User: How can an antibody cover a patch of greasy side chains on beta strands while accommodating the charged groups around it? That is the problem posed by this bacterial DUF2188 domain-containing protein.

The target sequence is: MVSDAVELFVLRNGDRWTVMSDGIVRGRFDYKIDAEEAAIRMAKGARAKGRPSGVMSPDGGSQMRQVWPN

The starting antibody Fv is: VH: QVQLQESGPGLVKPSETLSLTCAVSGYSISRLLFSGWIRQPPGKGLEWIGSILLTGSTYYNPSLKSRVTISVDTSKNQFSLKLSSVTAADTAVYYCAGQGLDNPFVINWGQGTLVTVSS VL: QSVLTQPPSVSAAPGQKVTISCSGSSSNIGRLVISWYQQLPGTAPKLLIYDNNKRPSGIPDRFSGSKSGTSATLGITGLQTGDEADYYCGTLNLIKPGVFGGGTKLEIK

This is the structural model for those sequences.
Amino acid sequence: MVSDAVELFVLRNGDRWTVMSDGIVRGRFDYKIDAEEAAIRMAKGARAKGRPSGVMSPDGGSQMRQVWPN
Amino acid sequence: QVQLQESGPGLVKPSETLSLTCAVSGYSISRLLFSGWIRQPPGKGLEWIGSILLTGSTYYNPSLKSRVTISVDTSKNQFSLKLSSVTAADTAVYYCAGQGLDNPFVINWGQGTLVTVSS
Amino acid sequence: QSVLTQPPSVSAAPGQKVTISCSGSSSNIGRLVISWYQQLPGTAPKLLIYDNNKRPSGIPDRFSGSKSGTSATLGITGLQTGDEADYYCGTLNLIKPGVFGGGTKLEIK
Repeated sequence: MVSDAVELFVLRNGDRWTVMSDGIVRGRFDYKIDAEEAAIRMAKGARAKGRPSGVMSPDGGSQMRQVWPN
Repeated sequence: QVQLQESGPGLVKPSETLSLTCAVSGYSISRLLFSGWIRQPPGKGLEWIGSILLTGSTYYNPSLKSRVTISVDTSKNQFSLKLSSVTAADTAVYYCAGQGLDNPFVINWGQGTLVTVSS
Repeated sequence: QSVLTQPPSVSAAPGQKVTISCSGSSSNIGRLVISWYQQLPGTAPKLLIYDNNKRPSGIPDRFSGSKSGTSATLGITGLQTGDEADYYCGTLNLIKPGVFGGGTKLEIK
């Protein structure tokens, strides 16, 4: 039985960007916007399966913000 | 540079609650993706206890069941562990650990603190 | 209840090389991000390798990491008596048990 939220994090790793969920790398991207789009697609997929989800991404380098749902 | 330091009593009586605090310095706790606790019984391996995420979500090792509570105090830049109903099997070195947003593939560790459960 | 399996001990002479393996309970280790830690007696684990094969600043290149197929490997060349320690592999999956291997004691003889 699955009841846990799917929490996706867009994280900088050097010059690249990583989508991470549950401590697992879900994808690596050259650009932040591509990582965000992929994470949002994954979050939407989780919601279609009945799991709560959201995407956190850095805000200009000062803090993490929920970028989806907005 | 993330720096972590455990504090709390080194001796706890059986059936009581083990309570530890991890002070975070050189870094805001609000920038830790994961803040967690790991323990190591003398002469044995590393055992993950639990973690609290940046979002407030908590995850606990099922082997410890509902005995574990991890919480964050952002105003003090600290997070804590409470482990209830301890026995001699809970004697271990306890480490706090944190995973910063700036280097998310690195887990930063405290120095560890020995907690002995004995009467 | 470790998901990651390591040999309990390995030994080698000074100047030689050694490898320490870390294998998953299934062929699924390829999805995990593997780190390696050195634990000298009485100290906290020290990061040697992160993101499968990267060295933090200050770790000499005689320490190396790799991951292929169903296992990850820590390699140590030019062994020194100060390398005698316990070595752990671990993952970033700090939301469930099985984050760490059981540890490998390296003996320098």

Advisor: It has to match both shape and polarity. The target presents hydrophobic F9, L11, M20 and M64, along with acidic E7 and basic R28. Numbering is sequential along each chain, and antibody residues are always marked heavy or light. All structures and effects described here are computed predictions about the interface, not measurements.

User: What happens with heavy R31T and L101R?

Advisor: The pair is predicted to be tolerated, with little net change. In CDR-H1, heavy R31 hydrogen-bonds to the backbone of target S62, whereas threonine simply rests against that residue. In CDR-H3, heavy L101 lies against target M64, but arginine finds no stable partner. Light D51 gains a hydrogen bond to target N13, which may offset the losses. The starting design remains the parent, the best so far, on which the next variant is built.

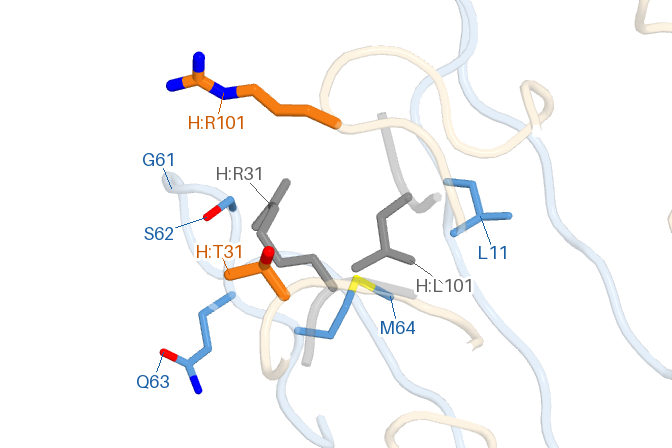
Heavy R31T and L101R near target L11, S62 and M64, with old side chains gray, new ones orange and target residues blue. Dashes in these pictures mark polar contacts in a single prediction; the text counts only contacts that most of the models share.

User: What about heavy L33G?

Advisor: This is predicted to be severely damaging. The CDR-H1 leucine sits against target F9, and with glycine the model cannot place the antibody reliably. Removing the side chain probably leaves a hydrophobic gap and loosens the loop.

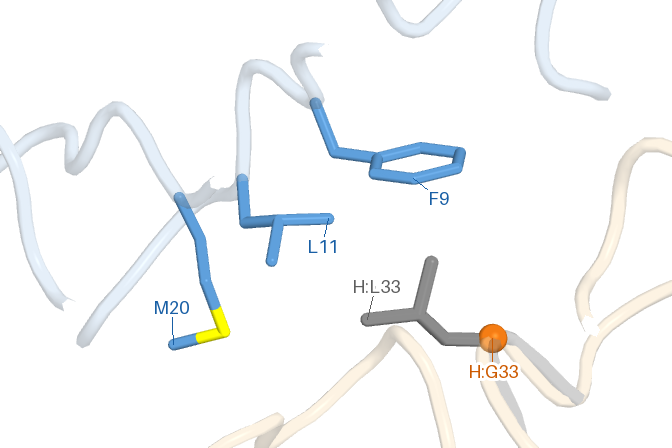
Heavy L33G, overlaid on the parent's pose, with target F9, L11 and M20.

User: And heavy L53I, in CDR-H2?

Advisor: The modelled interaction is about as strong as before. Leucine meets target F9, while isoleucine, which branches closer to the backbone, only grazes it. Heavy T55 loses its hold on target E7 and F9, but new light-chain contacts with target N13, D22 and I24 may compensate. The parent stays.

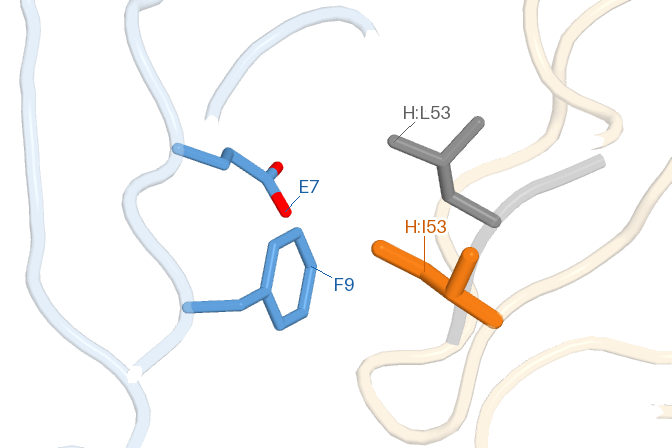
Heavy L53I beside target E7 and F9.

User: How do heavy Q99R and F105Y fare in CDR-H3?

Advisor: The variant is less likely to bind, by the model. In the parent, heavy Q99 brushes target M20, and heavy F105 spreads over target N13, T18, M20 and V25. No dependable pose emerges for the variant. A new charge or hydroxyl could be costly to bury here, but the two effects cannot be separated.

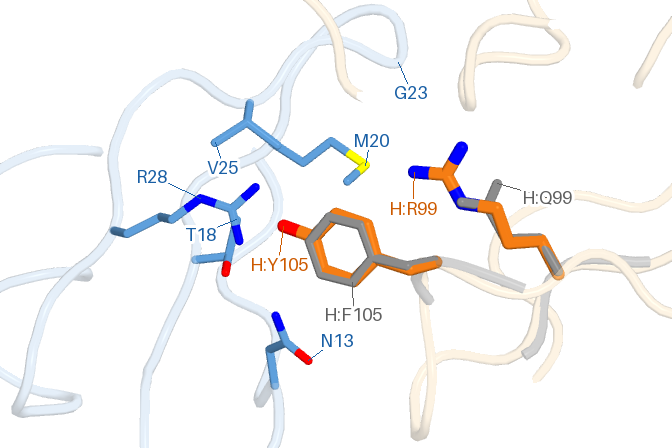
Heavy Q99R and F105Y, overlaid on the parent's pose, near target N13, T18, M20 and V25.

User: What do heavy L53Y and Y59W do?

Advisor: They weaken the modelled interaction. Tyrosine puts a larger ring where heavy L53 meets target F9, and tryptophan removes the hydroxyl with which heavy Y59 can hydrogen-bond to target E7. Crowding or the missing donor could be responsible, though the variant's placement is too uncertain to tell.

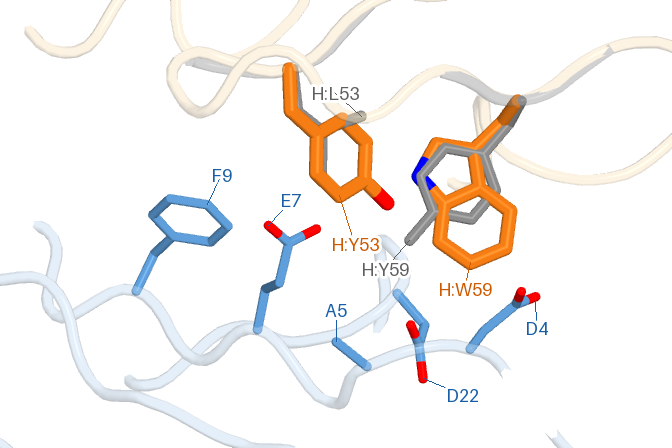
Heavy L53Y and Y59W, overlaid on the parent's pose, near target E7 and F9.

User: How about heavy L33I with S57D?

Advisor: That combination is predicted to be damaging, and it yields no trustworthy pose. Heavy S57 hydrogen-bonds to target E7, so aspartate would set one negative charge beside another. Repulsion is plausible, but isoleucine may also fit target F9 less well than heavy L33 does.

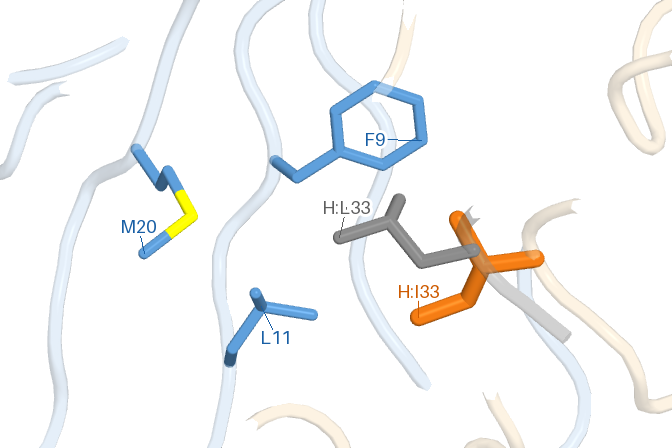
Heavy L33I with target F9, L11 and M20.

User: And heavy L53W with light D51H?

Advisor: By the model, binding becomes less likely. Tryptophan adds considerable bulk next to target F9, while histidine removes the negative charge behind light D51's salt bridge to target R28. Either might explain why the model settles on no clear arrangement. The starting design is still the parent.

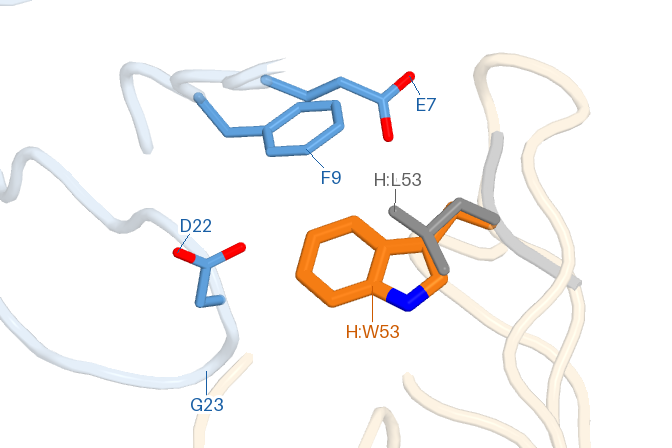
Heavy L53W, overlaid on the parent's pose, near target E7, F9 and D22.

User: What does light N52D do in CDR-L2?

Advisor: It is predicted to be advantageous, and this variant becomes the parent. Neither asparagine nor aspartate touches the target consistently, so direct contacts do not explain the gain. Nearby, light D51 acquires a hydrogen bond to target N13, while light R31 meets target I24 and forms a backbone-to-backbone hydrogen bond with target V25. The added charge may help settle the light chain against this side of the site.

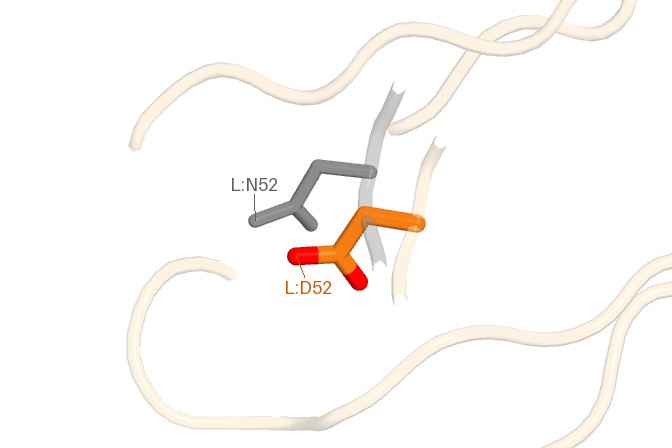
Light N52D, with no target residue close enough to be drawn.

User: What follows from heavy T55M and S57T in CDR-H2?

Advisor: The modelled interaction gets weaker. Heavy T55 hydrogen-bonds to target E7 and lies against E7, F9 and M56. Methionine, lacking a hydroxyl, bonds to E7 through backbone instead and leaves F9. Heavy T57 keeps the serine's hydrogen bond and adds contact with E7, but heavy Y59 loses its own bond there. The rearranged network seems to suit the glutamate less well, despite extra packing nearby.

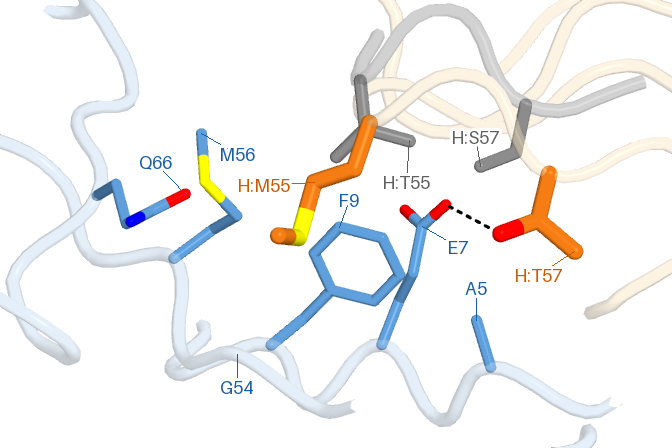
Heavy T55M and S57T near target E7, F9 and M56.

User: And heavy R31Y with T55L?

Advisor: Together they are predicted to be damaging. Tyrosine rests on target Q63, which heavy R31 only skims in this parent. Leucine keeps heavy T55's packing on target E7 and M56 but loses the hydrogen bond and the F9 contact. Heavy Y59 again lets go of E7, and heavy L53 leaves F9. Both variants at heavy 55 suggest that its hydroxyl matters, though neither isolates it.

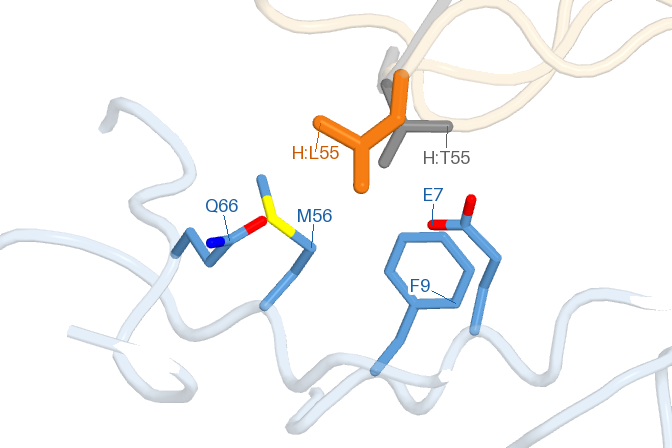
Heavy T55L near target E7, F9 and M56.

User: What about heavy P104D and F105V?

Advisor: This variant is far less likely to bind, by the model, and has no reliable pose. In the parent, heavy P104 sits on target L11, and heavy F105 covers target N13, T18 and M20. Aspartate brings charge to a greasy surface and removes proline's rigidity, while valine shortens the neighbouring side chain. Either could unseat CDR-H3.

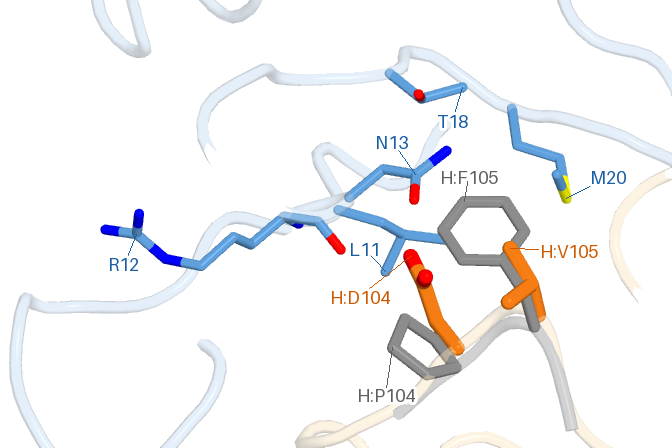
Heavy P104D and F105V, overlaid on the parent's pose, near target L11, N13, T18 and M20.

User: How does heavy F105L with light L32F turn out?

Advisor: The modelled interaction gets stronger, making this the new parent. In CDR-L1, light L32 only grazes target G23 and I24, whereas phenylalanine settles against I24. Heavy L105 keeps just N13 from the former ring's contacts, but heavy P104 now reaches target N13 and light V33 meets target V25. Better hydrophobic fit may outweigh the light chain's lost hydrogen bonds to N13 and V25, although this variant alone cannot apportion the credit.

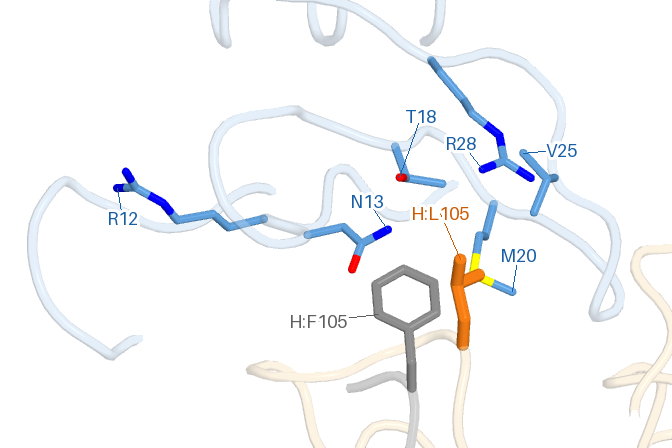
Heavy F105L near target N13, T18, M20 and V25.

User: And heavy L33F with L101V?

Advisor: The pair is predicted to be advantageous and is carried forward into the parent. Heavy F33 keeps the leucine's contact with target F9 and extends to L11. Heavy V101 stays on target M64 and also reaches L11. Heavy L53, L54 and P104 pick up target E7, M56 and R12 respectively, while heavy L105 leaves N13 and light L92 leaves M20. Fuller coverage of the hydrophobic strand is a likely reason, with neither substitution tested alone.

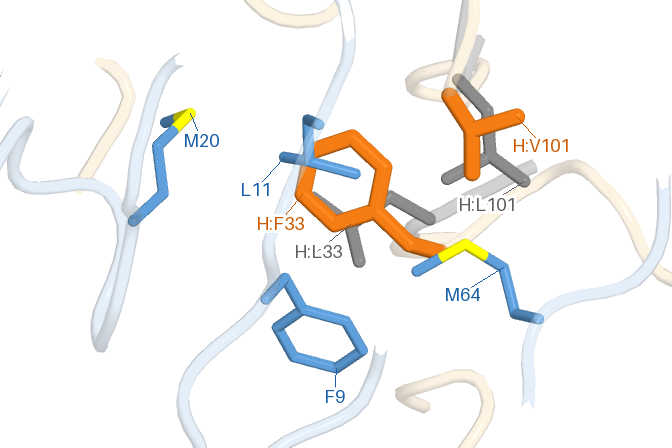
Heavy L33F and L101V with target F9, L11, M20 and M64.

User: What is the effect of heavy L53E with light L92F?

Advisor: Binding is much less likely, by the model. Heavy L53 lies against target E7 and F9, but glutamate keeps only F9, perhaps repelled by E7, and heavy T55 loses its hydrogen bond to that residue. In CDR-L3, light L92 rests on target G23, while phenylalanine finds no lasting contact. Either substitution could account for the drop.

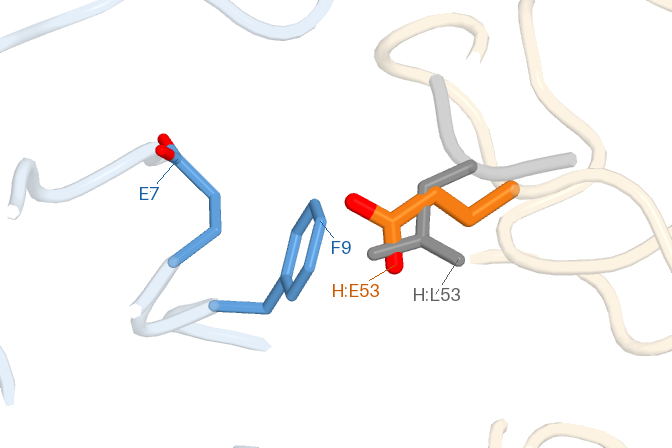
Heavy L53E beside target E7 and F9.

User: What if light F32L restores the original leucine?

Advisor: The modelled interaction weakens, so phenylalanine stays. Leucine hardly reaches target I24, and light N93 loses a hydrogen bond to the backbone of target D22. This single substitution supports a contribution from the ring itself in the current parent, probably through its greater reach.

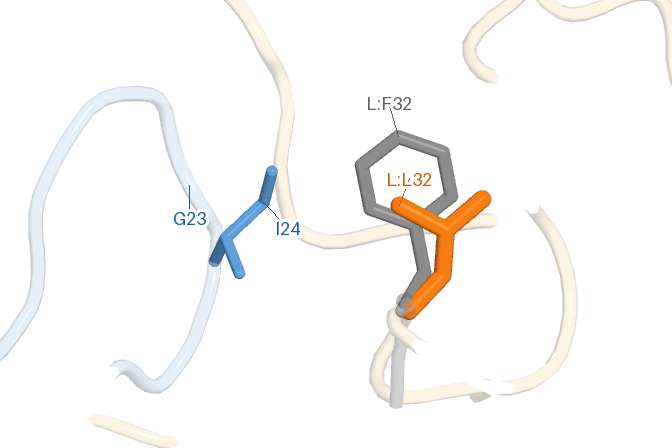
Light F32L beside target G23 and I24.

User: And light L92F by itself?

Advisor: It is predicted to be highly damaging. The side chain trades target G23 for M20, light N93 loses its backbone partner at target D22, and heavy L54 leaves target M56. The ring may be too bulky to sit as leucine does. Since it does so much predicted harm alone, the earlier paired result cannot be pinned on heavy L53E.

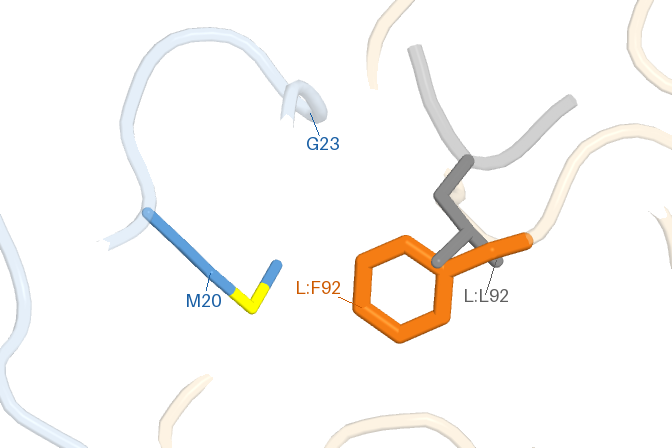
Light L92F with target M20 and G23.

User: What does heavy P104W do?

Advisor: The modelled interaction gets much weaker. Proline nestles against target L11, R12 and N13. Tryptophan keeps L11 but turns toward T18, M20 and V25, while heavy L53 and Y59 lose target E7 and heavy L54 loses M56. The large ring seems to gain local packing by disturbing the CDR-H2 side of the interface, and losing proline's constraint may add to the cost.

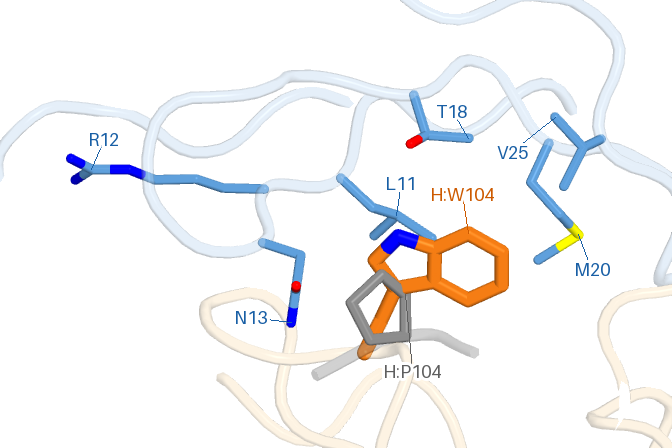
Heavy P104W among target L11, R12, N13, T18, M20 and V25.

User: Which design is best overall?

Advisor: The current parent, carrying heavy L33F, L101V and F105L with light L32F and N52D. By the model, it is far more likely to bind than the starting design, and its interface is predicted with confidence.

Its sequence is: VH: QVQLQESGPGLVKPSETLSLTCAVSGYSISRLFFSGWIRQPPGKGLEWIGSILLTGSTYYNPSLKSRVTISVDTSKNQFSLKLSSVTAADTAVYYCAGQGVDNPLVINWGQGTLVTVSS VL: QSVLTQPPSVSAAPGQKVTISCSGSSSNIGRFVISWYQQLPGTAPKLLIYDDNKRPSGIPDRFSGSKSGTSATLGITGLQTGDEADYYCGTLNLIKPGVFGGGTKLEIK

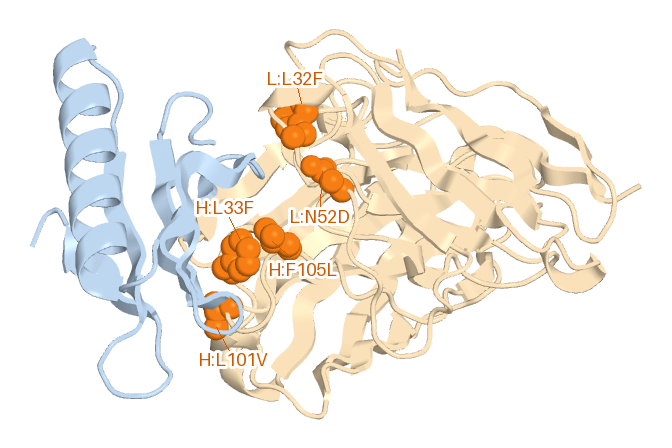
The final complex, with the target pale blue, the antibody pale orange and side chains that differ from the start as orange spheres.

User: So what does this target want from a binder?

Advisor: The predictions favor a closely fitted hydrophobic centre. That means phenylalanine at heavy 33 over target F9 and L11, with compact heavy V101 and P104 sharing L11. Aliphatic side chains complete the cover, with heavy L53 on F9, heavy L54 on M56 and M64, and heavy L105 on M20. The light chain does best with a ring at 32 against target I24 and leucine at 92 against G23.

At the edges, they favor hydroxyls at heavy 55, 57 and 59 for target E7, aspartate at light 51 for target R28, and another at light 52, whose benefit appears indirect.

The clearest things to avoid are stripping the side chain from heavy 33, tryptophan at heavy 104 and phenylalanine at light 92. Paired substitutions also caution against acids near target E7 and large rings at heavy 53. Added bulk appears to help where it reaches uncovered surface and leaves the surrounding hydrogen-bond network largely intact.